The binder covers a patch of dephospho-CoA kinase from a Candidatus Aenigmatarchaeota archaeon, made up of two β-strands and the helices and loops around them. All structures, and every gain, loss or tie described here, are estimates from computation, not measurements.

Target sequence: MFILGITGRRGAGKDTIADYLAKKYGFKVMVYTDDVLAPILKRQGKEISRENLIRLAMSLRKKHGNDVVTRMLCKKITRDGNYVISGIRFPEEVEYFRKKFGNKFKLLAVICNTKKRYERIKKRGTKNEDKLSFKEFMEIEKKPTEAPVIDRTIKMANYVIDNNNGIKELEKNIKALVKELKLTS

The starting design is a 65-residue minibinder: MLTKKEKKAKKFFEKRGFRMLPNDNSSLLIFRSKKSSVRYGGAYKPEGDKDLTLFEGDKEIKKIK

In silico complex, binder last:
């Protein structure tokens, strides 16, 4: 069993890497929203919307700690295989994965400059995200649960991938990561 | 624009075979190894802290005071 966590600021390309690993290397993708939060909202009779997913996540973390959704996700990792988890946000989540899985867990940080991240979010975002100004985007990122906490989590990473140089270079970096992981497994 | 401490961190990592990545408006500077596209060093300054912490992978290696 192997688990690759992916962290990075919003719009850095975490999901692109997870999808590439799934398609080319057979990784099983686990998603906090789909695998944990959406089922809870459904049982509560609430609409599965971005706003409700965020509210639920914030409420659970406030009551039960920043690793609670990760603890719930890990209960669903029951079969052997290679897993990728693209939405790791908090230092406490990394600490939980390391406590539970030891050296079978590795953390990847994805790095991309702010302007490119903003452009990706604006181009492919939901209703409200496609109308954000760059200034508004930067103000949102200043919130304690956004860039400041994610930067602390990036500091914990075992590996880094630079996503500033286009999809072909990103794919080369992903291939290099997979080669490195085989040397450690 | 790099601070004095950040320039020291850059010099430290460049002597060790790293190159600074583009990492704008961050409390965190990232340096990639010239030999490995996935190995990295970093410099971190938590808000309110005067010291700059240098790390390689997940290990703290130095503080610049």
């Amino acid at each position: 069993m192997f688990i690759l966590g992916i962290t990075g600021r919003r719009g850095a390309g975490k999901d692109t890497i997870a999808d590439y690993l799934a398609k080319k290397y057979g990784f099983k993708v686990m998603v906090y929203t789909d695998d944990v939060l959406a089922p809870i909202l459904k049982r509560q009779g609430k609409e599965i919307s971005r706003e409700n997913l965020i509210r639920l996540a914030m409420s659970l973390r406030k009551k039960h700690g920043n690793d609670v959704v990760t603890r719930m996700l890990c209960k669903k990792i029951t079969r052997d295989g290679n897993y990728v988890i693209s939405g790791i946000r908090f230092p406490e989540e990394v600490e939980y994965f390391r406590k539970k899985f030891g050296n079978k867990f590795k953390l990847l940080a994805v790095i991309c400059n702010t302007k490119k991240r903003y452009e990706r979010i604006k181009k492919r975002g939901t209703k409200n995200e496609d109308k954000l100004s760059f200034k508004e985007f930067m103000e949102i990122e200043k919130k304690p649960t956004e860039a400041p906490v994610i930067d602390r989590t990036i500091k914990m990473a075992n590996y880094v991938i630079d996503n500033n140089n286009g999809i072909k270079e990103l794919e080369k970096n992903i291939k290099a990561l997979v080669k490195e992981l085989k040397l450690t497994s | 624009m790099l601070t004095k401490k950040e320039k020291k961190a850059k010099k430290f990592f460049e002597k060790r075979g790293f190159r600074m990545l583009p990492n704008d408006n961050s409390s965190l500077l990232i340096f990639r190894s010239k030999k490995s596209s996935v190995r990295y060093g970093g410099a971190y300054k938590p808000e309110g802290d005067k010291d700059l912490t240098l790390f390689e992978g997940d290990k703290e290696i130095k503080k610049i005071k």

Every substitution is in the binder, and each candidate is built on and compared with the best design so far.

## Candidate 1: Tyr40Ile + Phe55Tyr

Binder strand residue Tyr40 hydrogen-bonds to the target backbone at Ile154 and Ala157 and rests against Ala157, Tyr159 and Val160. Phe55, on another strand, lies against target Lys155. The candidate is superior by the score, and both substitutions carry forward. Ile40 gives up the hydrogen bonds but covers target Ala157 through Val160, while Tyr55 has no stable contact. A branched aliphatic side chain may suit this strand surface, though neither change is tested alone.

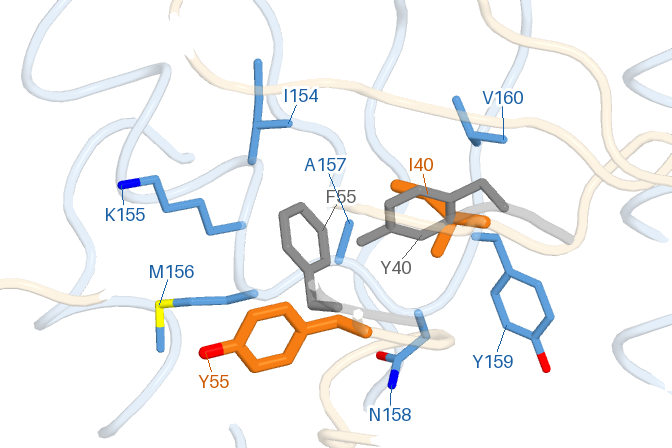
Tyr40Ile + Phe55Tyr near target Ile154 to Val160, with old side chains gray, new ones orange and target residues blue. Each close-up shows one of several predicted models, with close polar atoms joined by dashes; the text counts only contacts that most of the models share.

## Candidate 2: Leu28Gln

Leu28, in a binder loop, leans on target Lys155. By the score, glutamine is inferior. It keeps that contact and adds a hydrogen bond to the backbone of target Asp151, which may not repay the cost of partly burying a polar group.

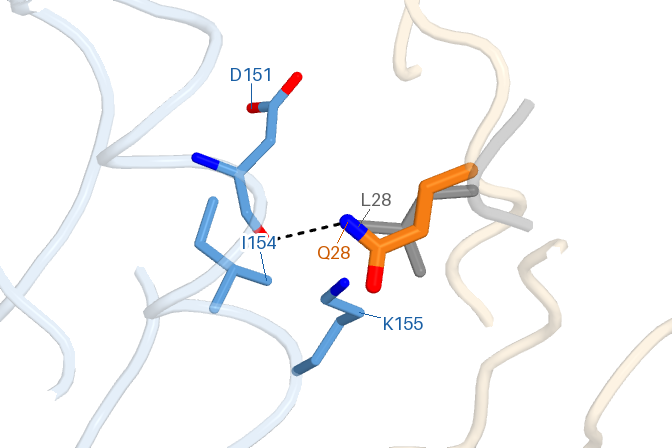
Leu28Gln with target Asp151, Ile154 and Lys155.

## Candidate 3: Asp58Leu

Binder loop residue Asp58 forms a salt bridge with target Arg98. This candidate is far inferior by the score. No reliable binding arrangement is predicted, so the cause is uncertain; a bulky nonpolar side chain may fit this loop poorly.

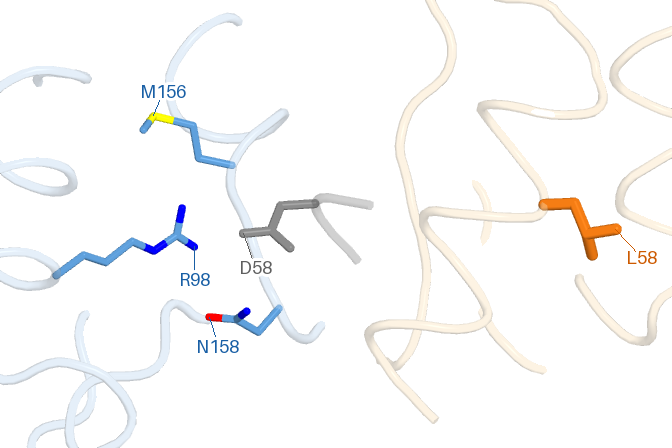
Asp58Leu overlaid on the earlier pose, with target Arg98, Met156 and Asn158.

## Candidate 4: Pro22Gly + Phe31Trp

Loop residue Pro22 grazes target Ile111, Asn113 and Asn164, and strand residue Phe31 grazes Val160. The pair proves far inferior by the score. Gly22 remains peripheral and Trp31 has no lasting contact, while binder Val38 loses its backbone hydrogen bond to target Val160 and its packing against Ala176 and Leu177. A looser loop or a larger ring may shift the binder.

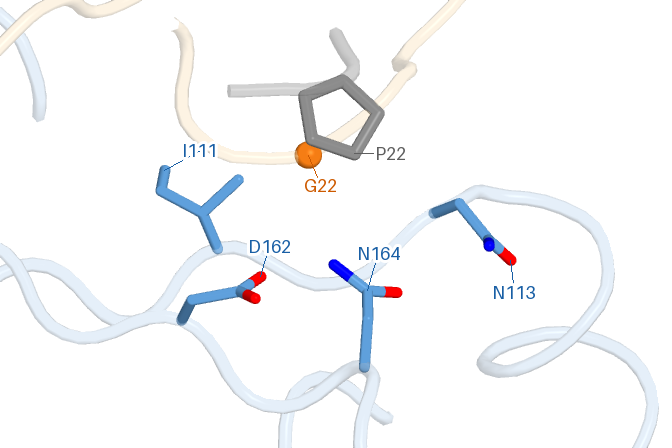
Pro22Gly with target Ile111, Asn113, Asp162 and Asn164.

## Candidate 5: Leu28Tyr

An aromatic ring replaces the leucine that lies against target Lys155. The result is inferior by the score. Tyr28 reaches target Asp151, Ile154 and Lys155, so wider contact alone does not help. Together with the glutamine result, this suggests a preference for leucine's compact nonpolar shape.

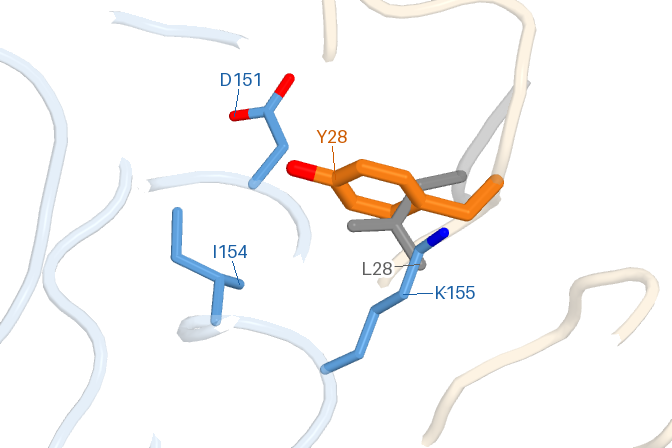
Leu28Tyr with target Asp151, Ile154 and Lys155.

## Candidate 6: Ser26His + Ile30Thr

Loop residue Ser26 lightly brushes target Arg9 and Asp151, and strand residue Ile30 sits against Ile111. By the score, the combination is inferior. His26 finds no steady partner, and Thr30 still meets target Ile111. Threonine offers less nonpolar surface to that hydrophobic neighbor, but the histidine could also be responsible.

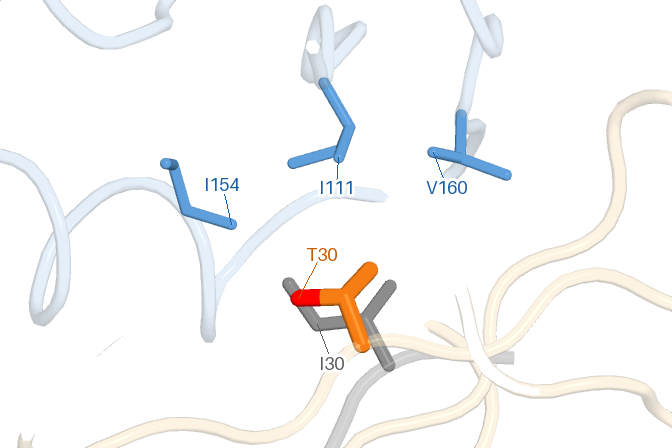
Ile30Thr with target Ile111, Ile154 and Val160.

## Candidate 7: Ser36Tyr + Tyr44Glu

Ser36, in a loop, just reaches target Ala176 and Glu180, while strand residue Tyr44 lies against Lys155. The candidate is far inferior by the score. Its placement on the target is too uncertain to assign contacts. Glutamate may be a poor replacement for a ring against the lysine's hydrocarbon chain, or Tyr36 may crowd the target helix.

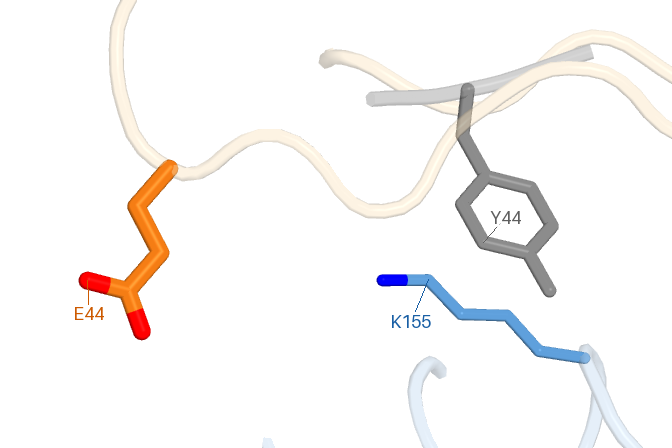
Tyr44Glu overlaid on the earlier pose, with target Lys155.

## Candidate 8: Asp58Gly

This substitution removes the side chain that pairs with target Arg98. It is superior by the score and joins the best design so far. Gly58 makes a backbone-to-backbone hydrogen bond with target Ala157, binder Gly57 gains a backbone hydrogen bond to Asn158, and binder Ile30 now meets Ile154. The salt bridge is evidently dispensable. Glycine probably lets the loop approach in a way that aspartate and leucine do not.

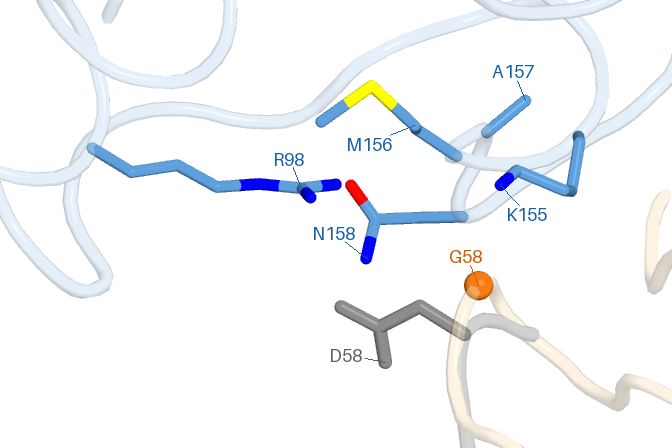
Asp58Gly with target Arg98 and Lys155 to Asn158.

## Candidate 9: Gly57Leu

Binder loop residue Gly57 hydrogen-bonds through its backbone to target Asn158. Leucine here is far inferior by the score. The complex cannot be modelled with confidence, possibly because the side chain obstructs the loop's close approach.

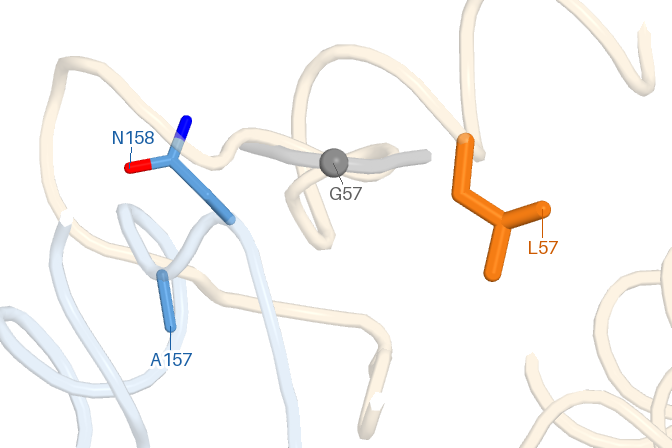
Gly57Leu overlaid on the earlier pose, with target Ala157 and Asn158.

## Candidate 10: Ser26Glu + Arg39Gly

Both positions lie in loops: Ser26 now hydrogen-bonds to target Arg9 and Asp151, and Arg39 forms a salt bridge with Glu180. The candidate is about level by the score and is not kept. Glu26 has no stable contact, and Gly39 only skims target Asn158 and Val160. Binder Asn25 takes over hydrogen bonding to target Arg9 and Asp151, which may offset the losses.

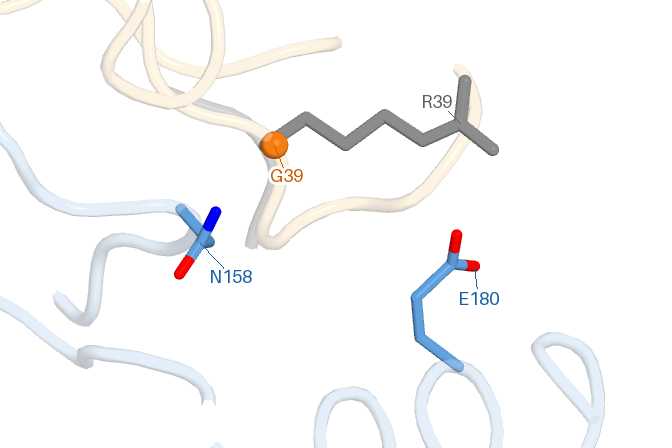
Arg39Gly with target Asn158 and Glu180.

## Candidate 11: Tyr55Phe

Tyr55, which now rests against target Lys155, reverts to the starting residue. By the score the two are comparable, so tyrosine stays. Phe55 makes the same contact, suggesting that the hydroxyl adds little. That points indirectly to Ile40 as the source of the first candidate's gain.

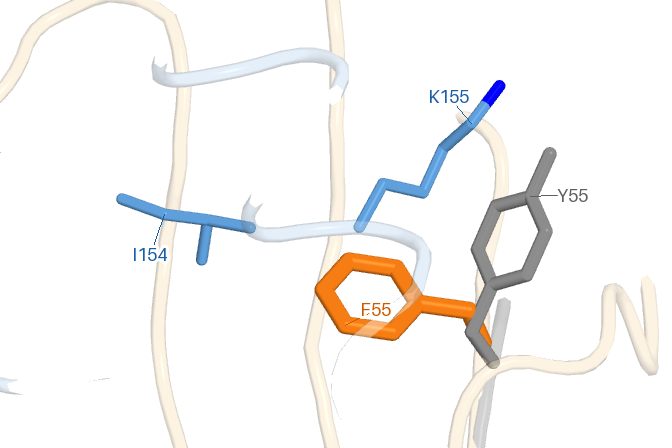
Tyr55Phe with target Ile154 and Lys155.

## Candidate 12: Ile40Ala

Ile40 covers target Ala157, Asn158, Tyr159 and Val160. Shortening it gives a design that is inferior by the score. Ala40 gains a backbone-to-backbone hydrogen bond with target Asn158, but its packing shrinks to Tyr159 and Val160. Alanine is probably too small to fill the site.

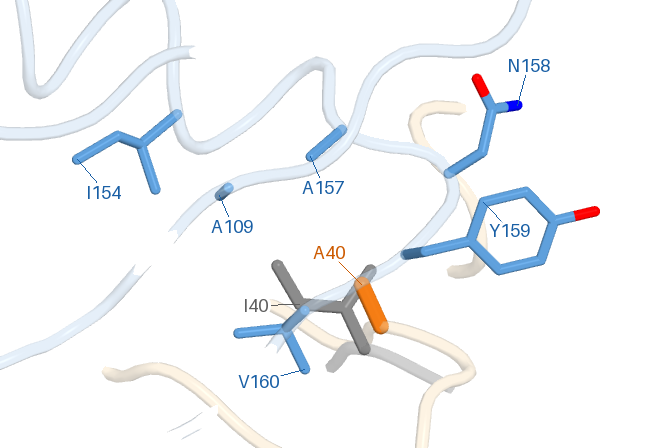
Ile40Ala with target Ala109, Ile154 and Ala157 to Val160.

## Candidate 13: Leu28Met + Val38Phe

Leu28 now touches target Asp151 and Ile154. Loop residue Val38 pairs its backbone with target Val160 and nestles against Ala176, Leu177 and Glu180. Together the substitutions are inferior by the score. Met28 retains only target Ile154. Phe38 keeps the backbone bond and adds target Tyr159, Ile161 and Asn173, but both it and binder Arg39 lose Glu180. The ring may be too large, or methionine may fit less well than leucine.

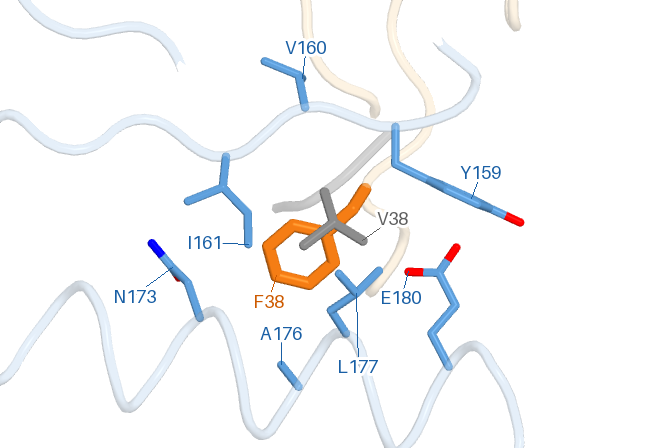
Val38Phe with target Tyr159 to Ile161, Asn173, Ala176, Leu177 and Glu180.

## Candidate 14: Asp24Asn + Tyr55Phe

Loop residue Asp24 hydrogen-bonds to the side chain and backbone of target Thr114, and through its own backbone to Arg9. Tyr55 lies against target Lys155. The outcome is roughly a tie by the score, and neither change is kept. Asn24 only grazes target Asn113 and Thr114, Phe55 keeps Lys155, and binder Gly57 loses its bond to Asn158. New hydrogen bonds from binder Pro22 and Asn25 may compensate.

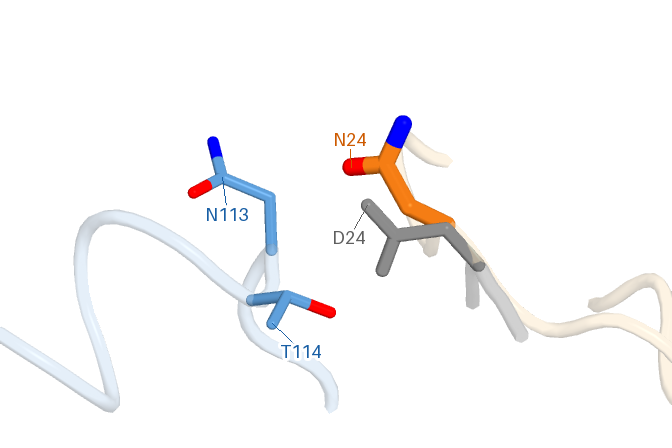
Asp24Asn with target Asn113 and Thr114.

## Candidate 15: Arg32Val

Binder strand residue Arg32 lies against target Val160. Valine is superior by the score and is carried forward. It touches the same residue, so the contacts alone do not explain the gain. A short, strand-favoring hydrophobic side chain plausibly matches target Val160 better than a long, charged one.

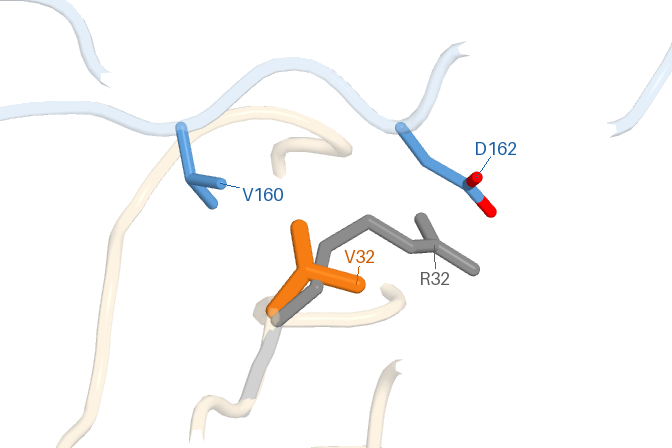
Arg32Val with target Val160 and Asp162.

## Candidate 16: Gly57Ala

A methyl group is added to the glycine whose backbone bonds to target Asn158. By the score, the candidate is far inferior. As with leucine, no dependable complex emerges. Since even alanine has this effect, the loop probably lacks room for a side chain or needs backbone angles that favor glycine.

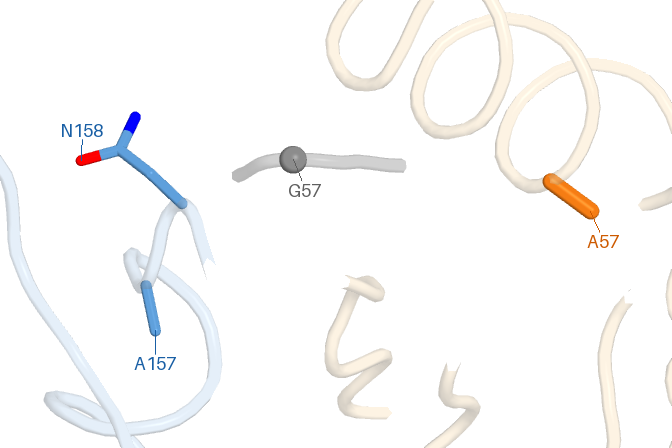
Gly57Ala overlaid on the earlier pose, with target Ala157 and Asn158.

## Candidate 17: Gly42Thr

Gly42, on a binder strand, has no persistent contact with the target. Threonine is about equal by the score and is not adopted. It just brushes target Lys155, suggesting a position at the margin of the interface.

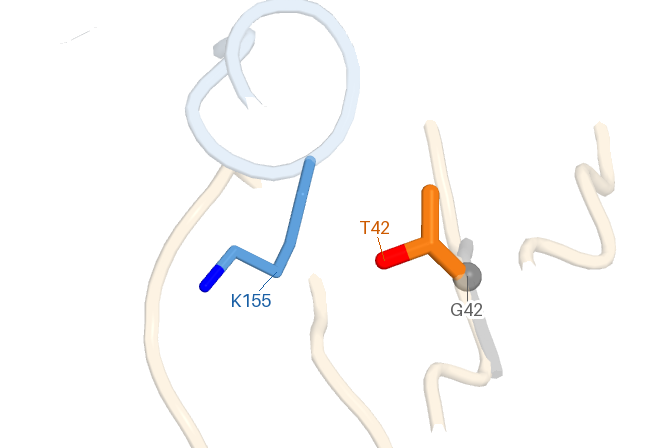
Gly42Thr with target Lys155.

## The resulting design

The best design overall is candidate 15, which carries Arg32Val + Tyr40Ile + Phe55Tyr + Asp58Gly. It is far superior to the start by the score, and its interface is predicted with confidence.

Final sequence: MLTKKEKKAKKFFEKRGFRMLPNDNSSLLIFVSKKSSVRIGGAYKPEGDKDLTLYEGGKEIKKIK

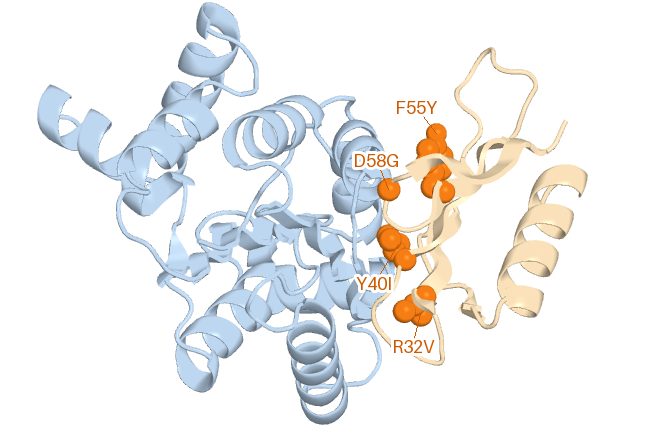
The final complex, with the target pale blue, the binder pale orange and side chains that differ from the start as orange spheres.

## What this target wants

The predictions favor medium-sized aliphatic side chains along the target's strands and neighboring helices. Binder Ile40 covers target Ala157 to Val160, Val32 meets Val160, and Leu28 rests on Asp151, Ile154 and Lys155. Binder Ile30 against target Ile111, Val38 against Ala176 and Leu177, and Tyr44 against Lys155 also appear worth keeping, though each is changed only as part of a pair. Position 55 accepts either phenylalanine or tyrosine.

They also favor close backbone contact: binder Val38 bonds to target Val160, and glycines at 57 and 58 bring their loop against Asn158 and Ala157. The polar contacts of binder Asp24, Ser26 and Arg39 look replaceable.

The changes to avoid, by these predictions, are a side chain at 57, leucine at 58, alanine at 40, and glutamine or tyrosine at 28. Here a close fit appears to count for more than an added hydrogen bond or salt bridge.